The target is an HMA domain-containing protein from Verrucomicrobiaceae.

Target sequence: MIPGWYRLFLLLLGTLLLQACRSGPTEPEIPYPTGAQVLQADGMRCDRCERDIEATLMRLEGVEWTRAERELGQVAYTGTVRKEDVVIAIRELGYEVTE

Starting nanobody, numbered sequentially along the chain: QVQLVESGGGLVQAGGSLRLSCAASGSISSINAMGWYRQAPGKQRELVAAIKSSGRANYADSVKGRFTISRDNAKNTVYLQMNSLKPGDTAVYYCNLRDYLTGDYDEYWGQGTQVTVSS

Co-folded model of the target and the binder:
Amino acid sequence: MIPGWYRLFLLLLGTLLLQACRSGPTEPEIPYPTGAQVLQADGMRCDRCERDIEATLMRLEGVEWTRAERELGQVAYTGTVRKEDVVIAIRELGYEVTE
Amino acid sequence: QVQLVESGGGLVQAGGSLRLSCAASGSISSINAMGWYRQAPGKQRELVAAIKSSGRANYADSVKGRFTISRDNAKNTVYLQMNSLKPGDTAVYYCNLRDYLTGDYDEYWGQGTQVTVSS
Repeated sequence: MIPGWYRLFLLLLGTLLLQACRSGPTEPEIPYPTGAQVLQADGMRCDRCERDIEATLMRLEGVEWTRAERELGQVAYTGTVRKEDVVIAIRELGYEVTE
Repeated sequence: QVQLVESGGGLVQAGGSLRLSCAASGSISSINAMGWYRQAPGKQRELVAAIKSSGRANYADSVKGRFTISRDNAKNTVYLQMNSLKPGDTAVYYCNLRDYLTGDYDEYWGQGTQVTVSS
């Protein structure tokens, strides 16, 4: 039988590891404007990925403002652009998009 | 490579108006965005207004109807007309330029100009 204190110790270790995995930034460095639409995007591995997405989206008709935050896995934008066109543009760059 | 020169800040009473200007020196591409962000003490820097070289503008909700952003593409200059000012508009206002390239951009910030709105 495993002693009860050993089970508590293992749970604390597991909890600590989960907290460390979740200790990254929780908010963007610059708050998104009210009404910004936010997409979840995976595969941004460096700051160049963020700039690539931002430059690509700013060429879309109807995009007013955009930011990509790789440490949050977020792409935010404003404007009259259709969401589908934003999603397509991000996926064509090679990134995964979820809602 | 690009320098931003800001002007027009100062002290004003609530209900008053100010006009900020920011001129970009140097060569910039045909696809760019210019705008204004502000930061009050102890707060994060936030978008106030931005305008693309195409003329499309975006405003923070807190300034819609009171502030108007405009630009002169021939001079690469952006203007922020601030009307009906409130004490909550007190902040350092920073000019921002993003000059978009294929798959990248260059970003520039002004040194900031103080806007103080007294009650």

All structures and binding outcomes here are computational estimates, and none has been measured.

What happens when the starting binder, the first template, takes Y100→G, G103→K and D104→L in CDR3? The modelled interaction gets much weaker, and the mutant has no reliable pose. In the template, Y100 rests against A55 and M58 of a target helix, and D104 forms salt bridges with target R48 and R51. Losing a ring and an acid while adding a lysine near those arginines could each contribute.

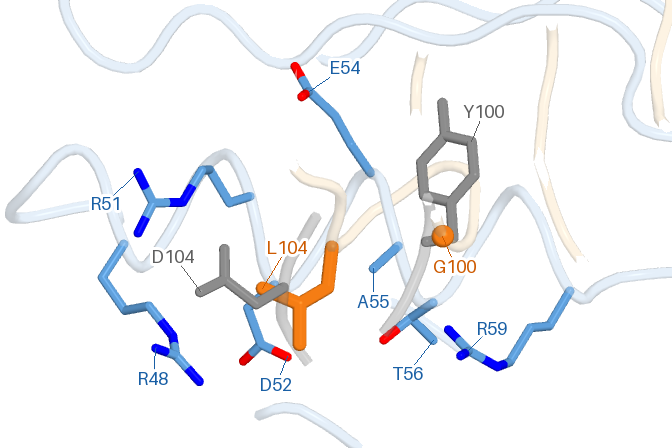
D104→L and Y100→G laid onto the earlier pose near target R48, R51 and A55, with old side chains gray, new ones orange and target residues blue. The close-ups each come from a single predicted structure, whose polar contacts are dashed; the text follows the consensus of the predictions, so the two can differ.

How does the binder fare with K52→S in CDR2 and T102→D and G103→H in CDR3? The set is predicted to be advantageous and becomes the template. Binder G103 only grazed the helix, whereas H103 packs against target D52 and hydrogen-bonds to it. The binder's S52 gives up lysine's bonds to the backbone of target M58 and V63 but bonds to target E64, while D102, like the threonine before it, just brushes target R59. The histidine is a plausible contributor, though its effect is not isolated.

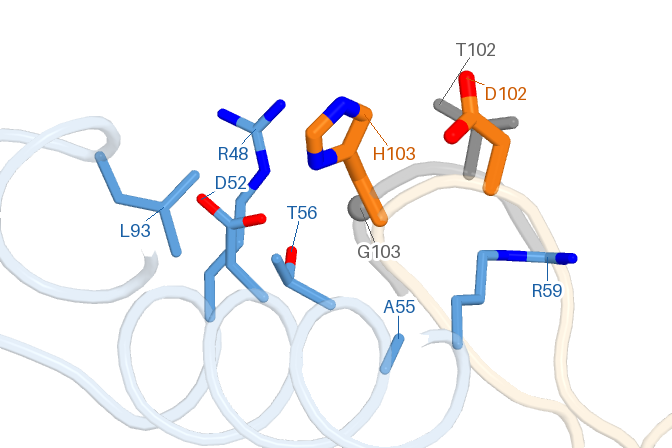
G103→H and T102→D near target D52, A55 and R59.

What about A50→V and R56→N in CDR2, with L101→T in CDR3? These are expected to hurt, so the template stays. Binder V50 packs on target W65 where alanine hardly reached, and binder N56 adds a hydrogen bond to target E64. However, the backbone bond from binder position 101 to target R59 disappears, which may outweigh those gains.

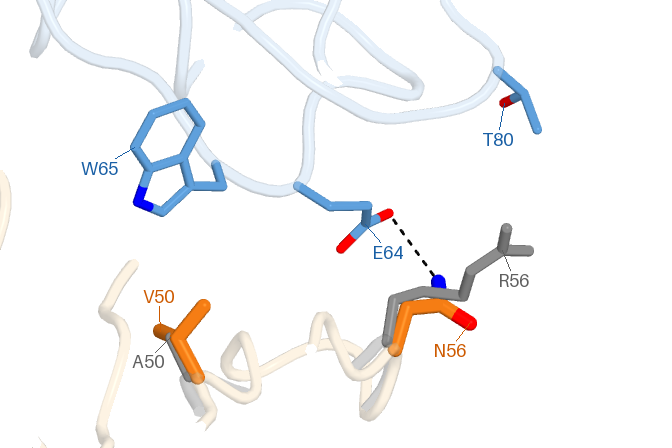
R56→N and A50→V near target E64, W65 and T80.

What does R56→N do alone? The modelled interaction weakens greatly. The binder's arginine lay against E64 on a target strand, and the shorter asparagine only skims it. Binder S52 also loses its bond to target E64, N58 leaves target P33, and Y59 loses its backbone pairing with target T34. In this setting, one mutation seems to loosen much of CDR2.

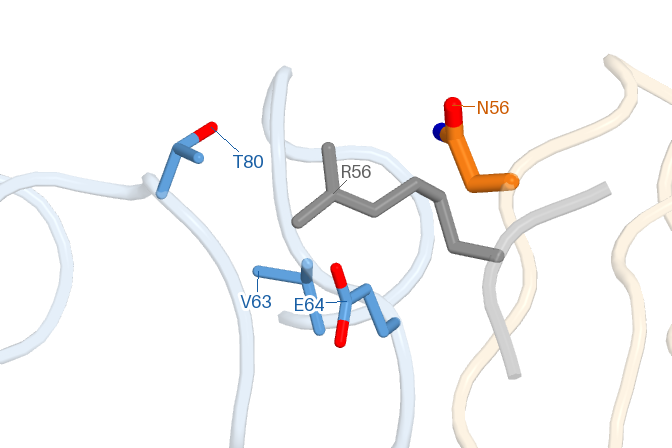
R56→N near target V63, E64 and T80.

How do S52→Y, N58→G and Y59→I, all in CDR2, compare with the template? The mutant is expected to be a much weaker binder. Its Y52 packs on target M58, E64 and W65 and bonds to the backbone of the latter two. But glycine gives up binder N58's contacts with target P33 and T78, and binder positions 59, 61 and 64 all lose contacts with target T34. The new ring apparently cannot make up for releasing this target loop.

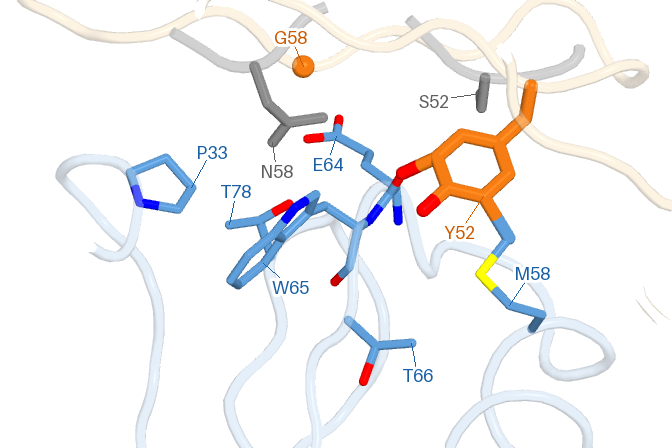
S52→Y and N58→G near target P33, E64, W65 and T78.

What follows from S52→H and R56→Y in CDR2, plus R98→G in CDR3? They are computed to be highly unfavorable, with no dependable pose. Two rings replace binder side chains that contacted target E64, and glycine removes binder R98's salt bridge to target E54. Crowding, the lost charge pair or both could be responsible.

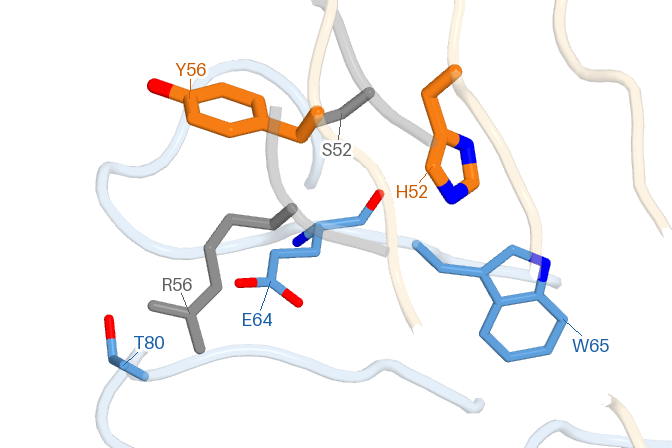
S52→H and R56→Y near target E64, W65 and T80.

What is the effect of D104→A in CDR3? It is predicted to be severely damaging, and the model no longer places the binder with confidence. The template's D104 forms a salt bridge with target R51, which alanine's methyl group cannot do. Since nothing else changes, this charge pair looks like an anchor.

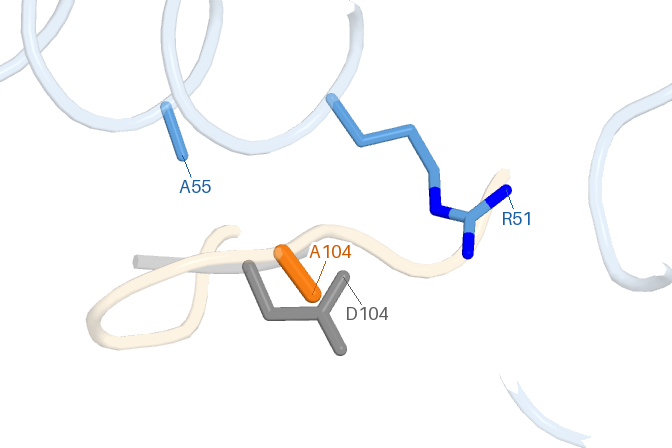
D104→A near target R51 and A55.

How does S54→R in CDR2 turn out? The modelled interaction gets far weaker, with no settled pose. The template's S54 hydrogen-bonds to target E64. Arginine has a complementary charge, but may be too long to replace that short link in this arrangement of the loop.

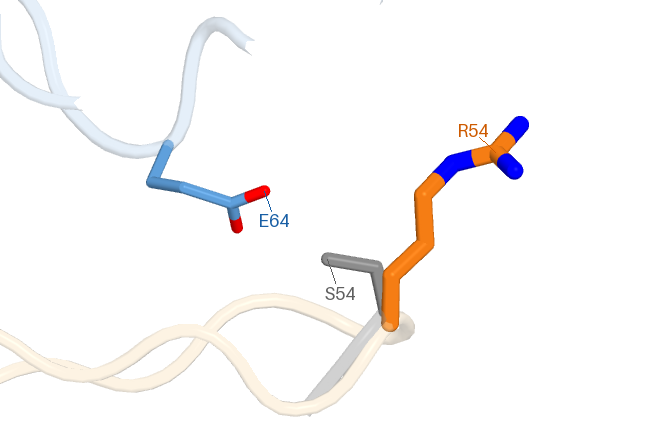
S54→R laid onto the earlier pose near target E64.

What if S54→I and N58→L in CDR2 accompany L101→I in CDR3? The combination is computed to be unfavorable. Binder I54 cannot keep serine's bond to target E64. Binder L58 packs on target P33, W65 and T78 but lacks asparagine's bond to T78, and binder Y59 lets go of target T34. The backbone bond to target R59 shifts from binder position 101 to D102. Extra greasy contact seems a poor trade for the lost polar links.

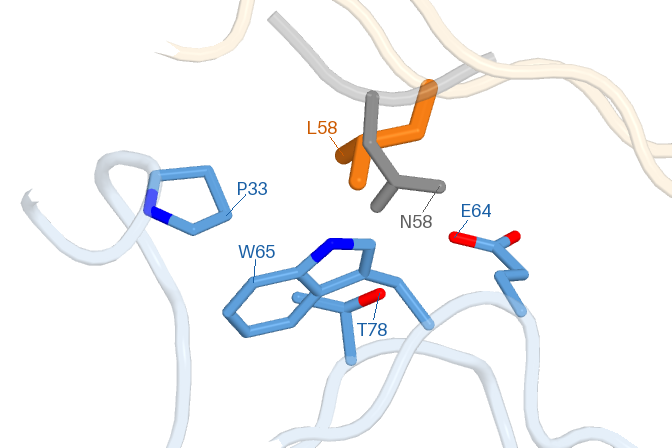
N58→L near target P33, W65 and T78.

Where do R56→N, L101→Q and D102→T leave the binder? It is expected to be a weaker binder than the template. Its N56 still packs on target E64, but Q101 and T102 only brush the helix. Backbone bonds from binder position 101 to target R59 and from binder Y105 to target R51 are both lost, suggesting that CDR3 sits less securely.

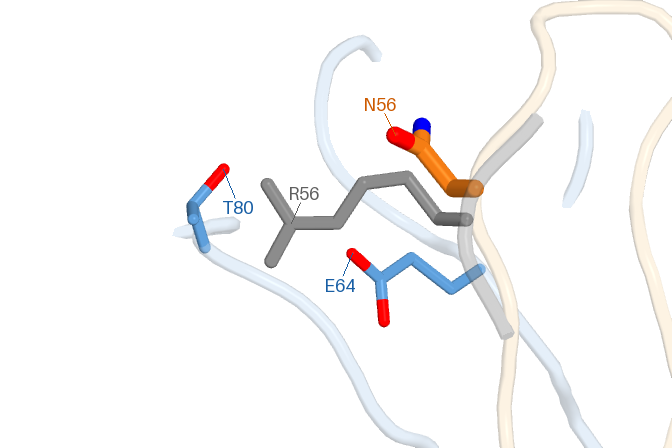
R56→N near target E64 and T80.

What comes of Y100→R, L101→E and H103→N in CDR3? They are predicted to be damaging, and the binder adopts a different pose. The template's Y100, L101 and H103 engaged the target helix at A55, M58, R59 and D52. Now binder R100 pairs with target E71 and lies against target P25, N103 meets target G24, and E101 has no lasting contact. The new salt bridge evidently does not compensate for the old helix contacts.

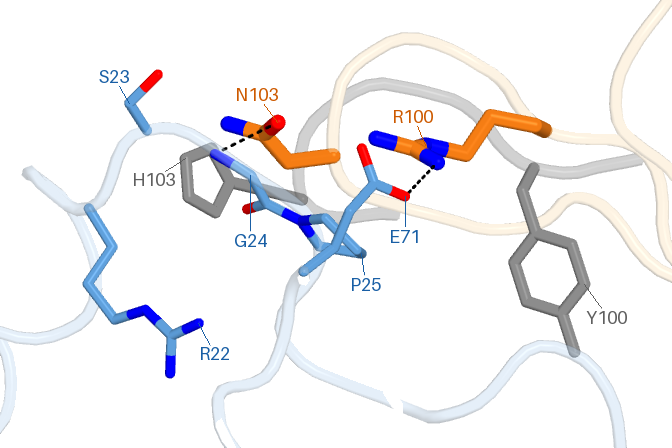
Y100→R and H103→N, with the old binder laid onto the new pose, near target G24, P25 and E71.

How does a mutant carrying R56→E, D104→N and Y105→R behave? Its modelled interaction is much weaker, and no trustworthy pose emerges. Judging from the template, binder E56 would put an acid beside target E64, N104 would lose the charge that pairs with target R51, and R105 would put a positive charge where tyrosine packed on target R51 and E54. Any of these could be costly.

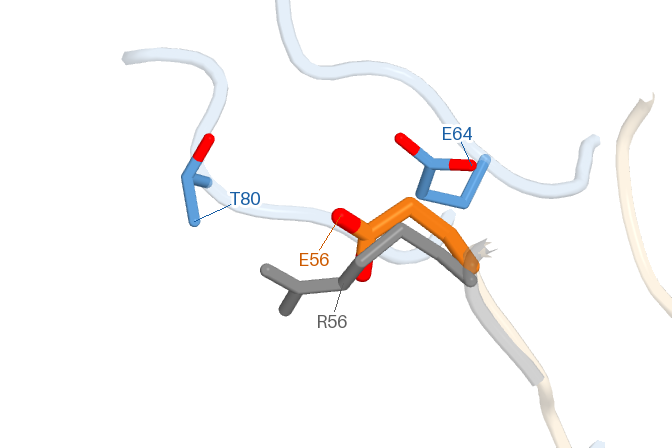
R56→E laid onto the earlier pose near target E64 and T80.

What does R98→K do in CDR3? It is expected to hurt badly, leaving the pose uncertain. Binder R98 forms a salt bridge with target E54 and packs against target R67 despite their like charges. Lysine keeps the charge, so arginine's longer reach or flat, multiply bonding tip is probably what matters.

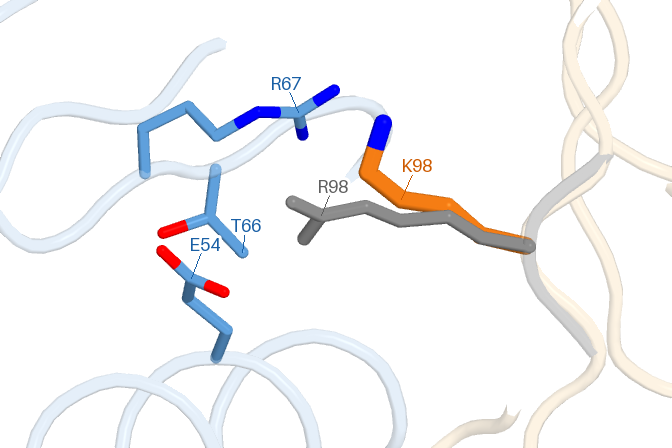
R98→K laid onto the earlier pose near target E54, T66 and R67.

What happens with S54→R, Y100→A and Y105→R together? The set is computed to be strongly unfavorable and yields no reliable pose. It removes both binder tyrosines that cover the target helix, Y100 over A55 and M58 and Y105 over R51 and E54. Because S54→R alone has a similarly large effect on this template, the tyrosines' share is unknown.

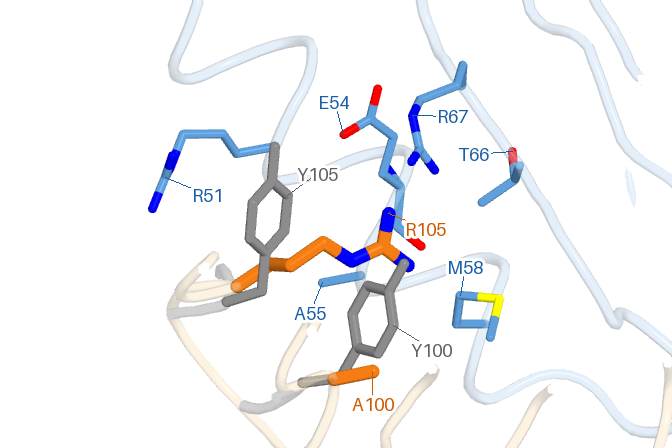
Y100→A and Y105→R laid onto the earlier pose near target R51, E54, A55 and M58.

How do A33→T in CDR1, R56→N in CDR2 and E107→D in CDR3 fare? The modelled interaction gets stronger, and this mutant becomes the template. Binder T33 lightly touches target M58 and E64, N56 packs on target E64, and D107 stays out of steady contact. Binder I31 gains packing on target M58 and Y100 on target E54, although binder S52 and Y105 lose their bonds to target E64 and E54. R56→N was very unfavorable alone, so its partners presumably alter how the loops sit, but the contacts do not fully explain the gain.

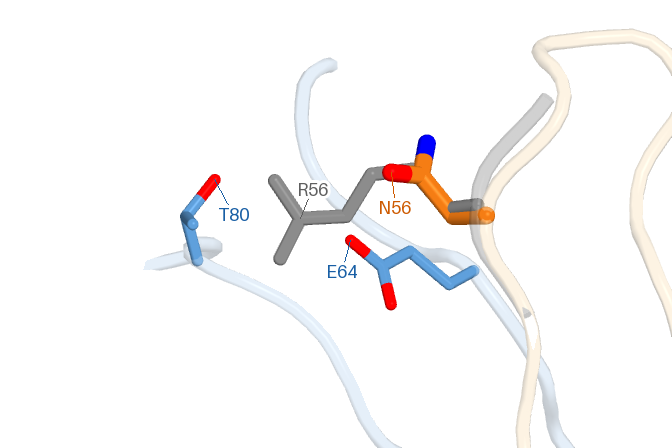
R56→N near target E64 and T80.

What does S54→R do on this template? It is expected to help, and it is carried forward. Binder S54 no longer has a steady contact here, and arginine reaches the backbone of target M58 to form a hydrogen bond. Earlier, the same mutation sacrificed a bond to target E64 and had an arginine nearby at binder position 56. Either difference might explain the reversal.

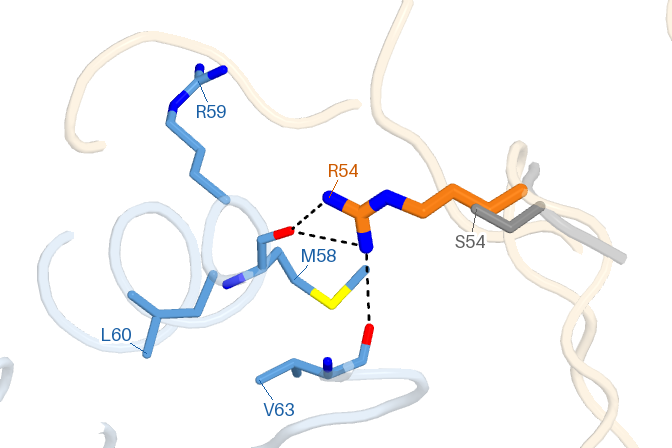
S54→R near target M58, R59, L60 and V63.

What results from T33→W, R54→V and H103→Y? They are predicted to be highly damaging, with no credible pose, and the template stands. Valine cannot make binder R54's bond to target M58, and tyrosine replaces the histidine bonded to target D52. Tryptophan also adds considerable bulk beside target M58, so the cause cannot be singled out.

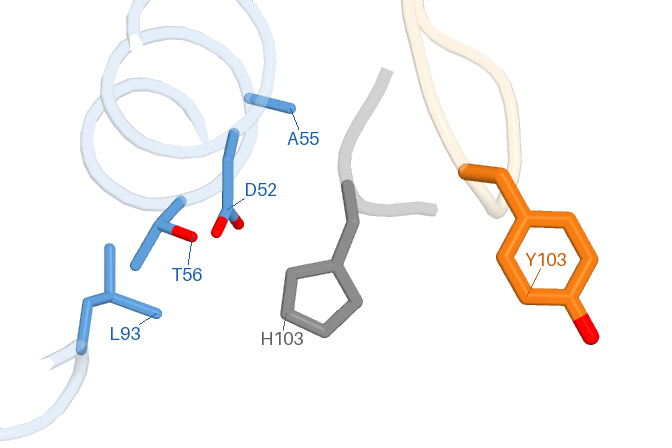
H103→Y laid onto the earlier pose near target D52, A55 and T56.

How does the binder respond to R54→A, R98→Y and Y100→N? The mutant is expected to be a far weaker binder and finds no convincing pose. It gives up the side chains that bond to the backbone of target M58, pair with target E54 and cover target E54, A55 and M58. Together, these losses probably strip away much of the hold on the helix.

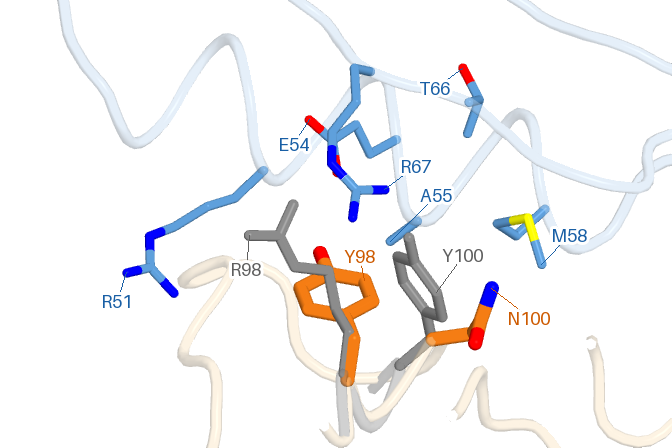
Y100→N and R98→Y laid onto the earlier pose near target E54, A55, M58 and R67.

The best design overall carries A33→T, K52→S, S54→R, R56→N, T102→D, G103→H and E107→D. It is predicted to be a much stronger binder than the start, with moderate confidence in its modelled interface.

Final sequence: QVQLVESGGGLVQAGGSLRLSCAASGSISSINTMGWYRQAPGKQRELVAAISSRGNANYADSVKGRFTISRDNAKNTVYLQMNSLKPGDTAVYYCNLRDYLDHDYDDYWGQGTQVTVSS

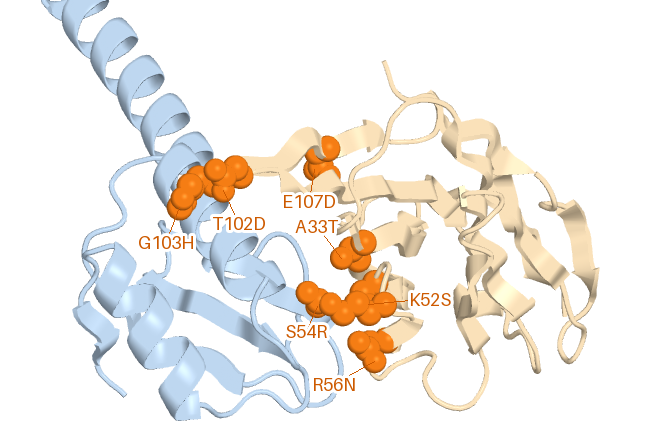
The whole final complex, with the target pale blue, the binder pale orange and side chains that differ from the start as orange spheres.

The predictions favor a binder whose CDR3 matches the charges along the target helix. The clearest needs are aspartate at binder position 104 for target R51 and arginine at 98 for target E54, where even lysine falls short. They also favor keeping the binder's Y100 and Y105 over the helix, H103 bonded to target D52, and L101 with its backbone bond to target R59, although these were only changed in combinations.

In CDR2, the predictions favor polar links: binder N58 to target E64 and T78, and the backbone of binder Y59 to target T34. Binder R54 and N56 are favored only alongside T33 and D107, and each is strongly unfavorable alone on the earlier template. Avoid removing the two salt bridges, trading CDR2's hydrogen bonds for bulk, or assuming that a mutation behaves alike on every template.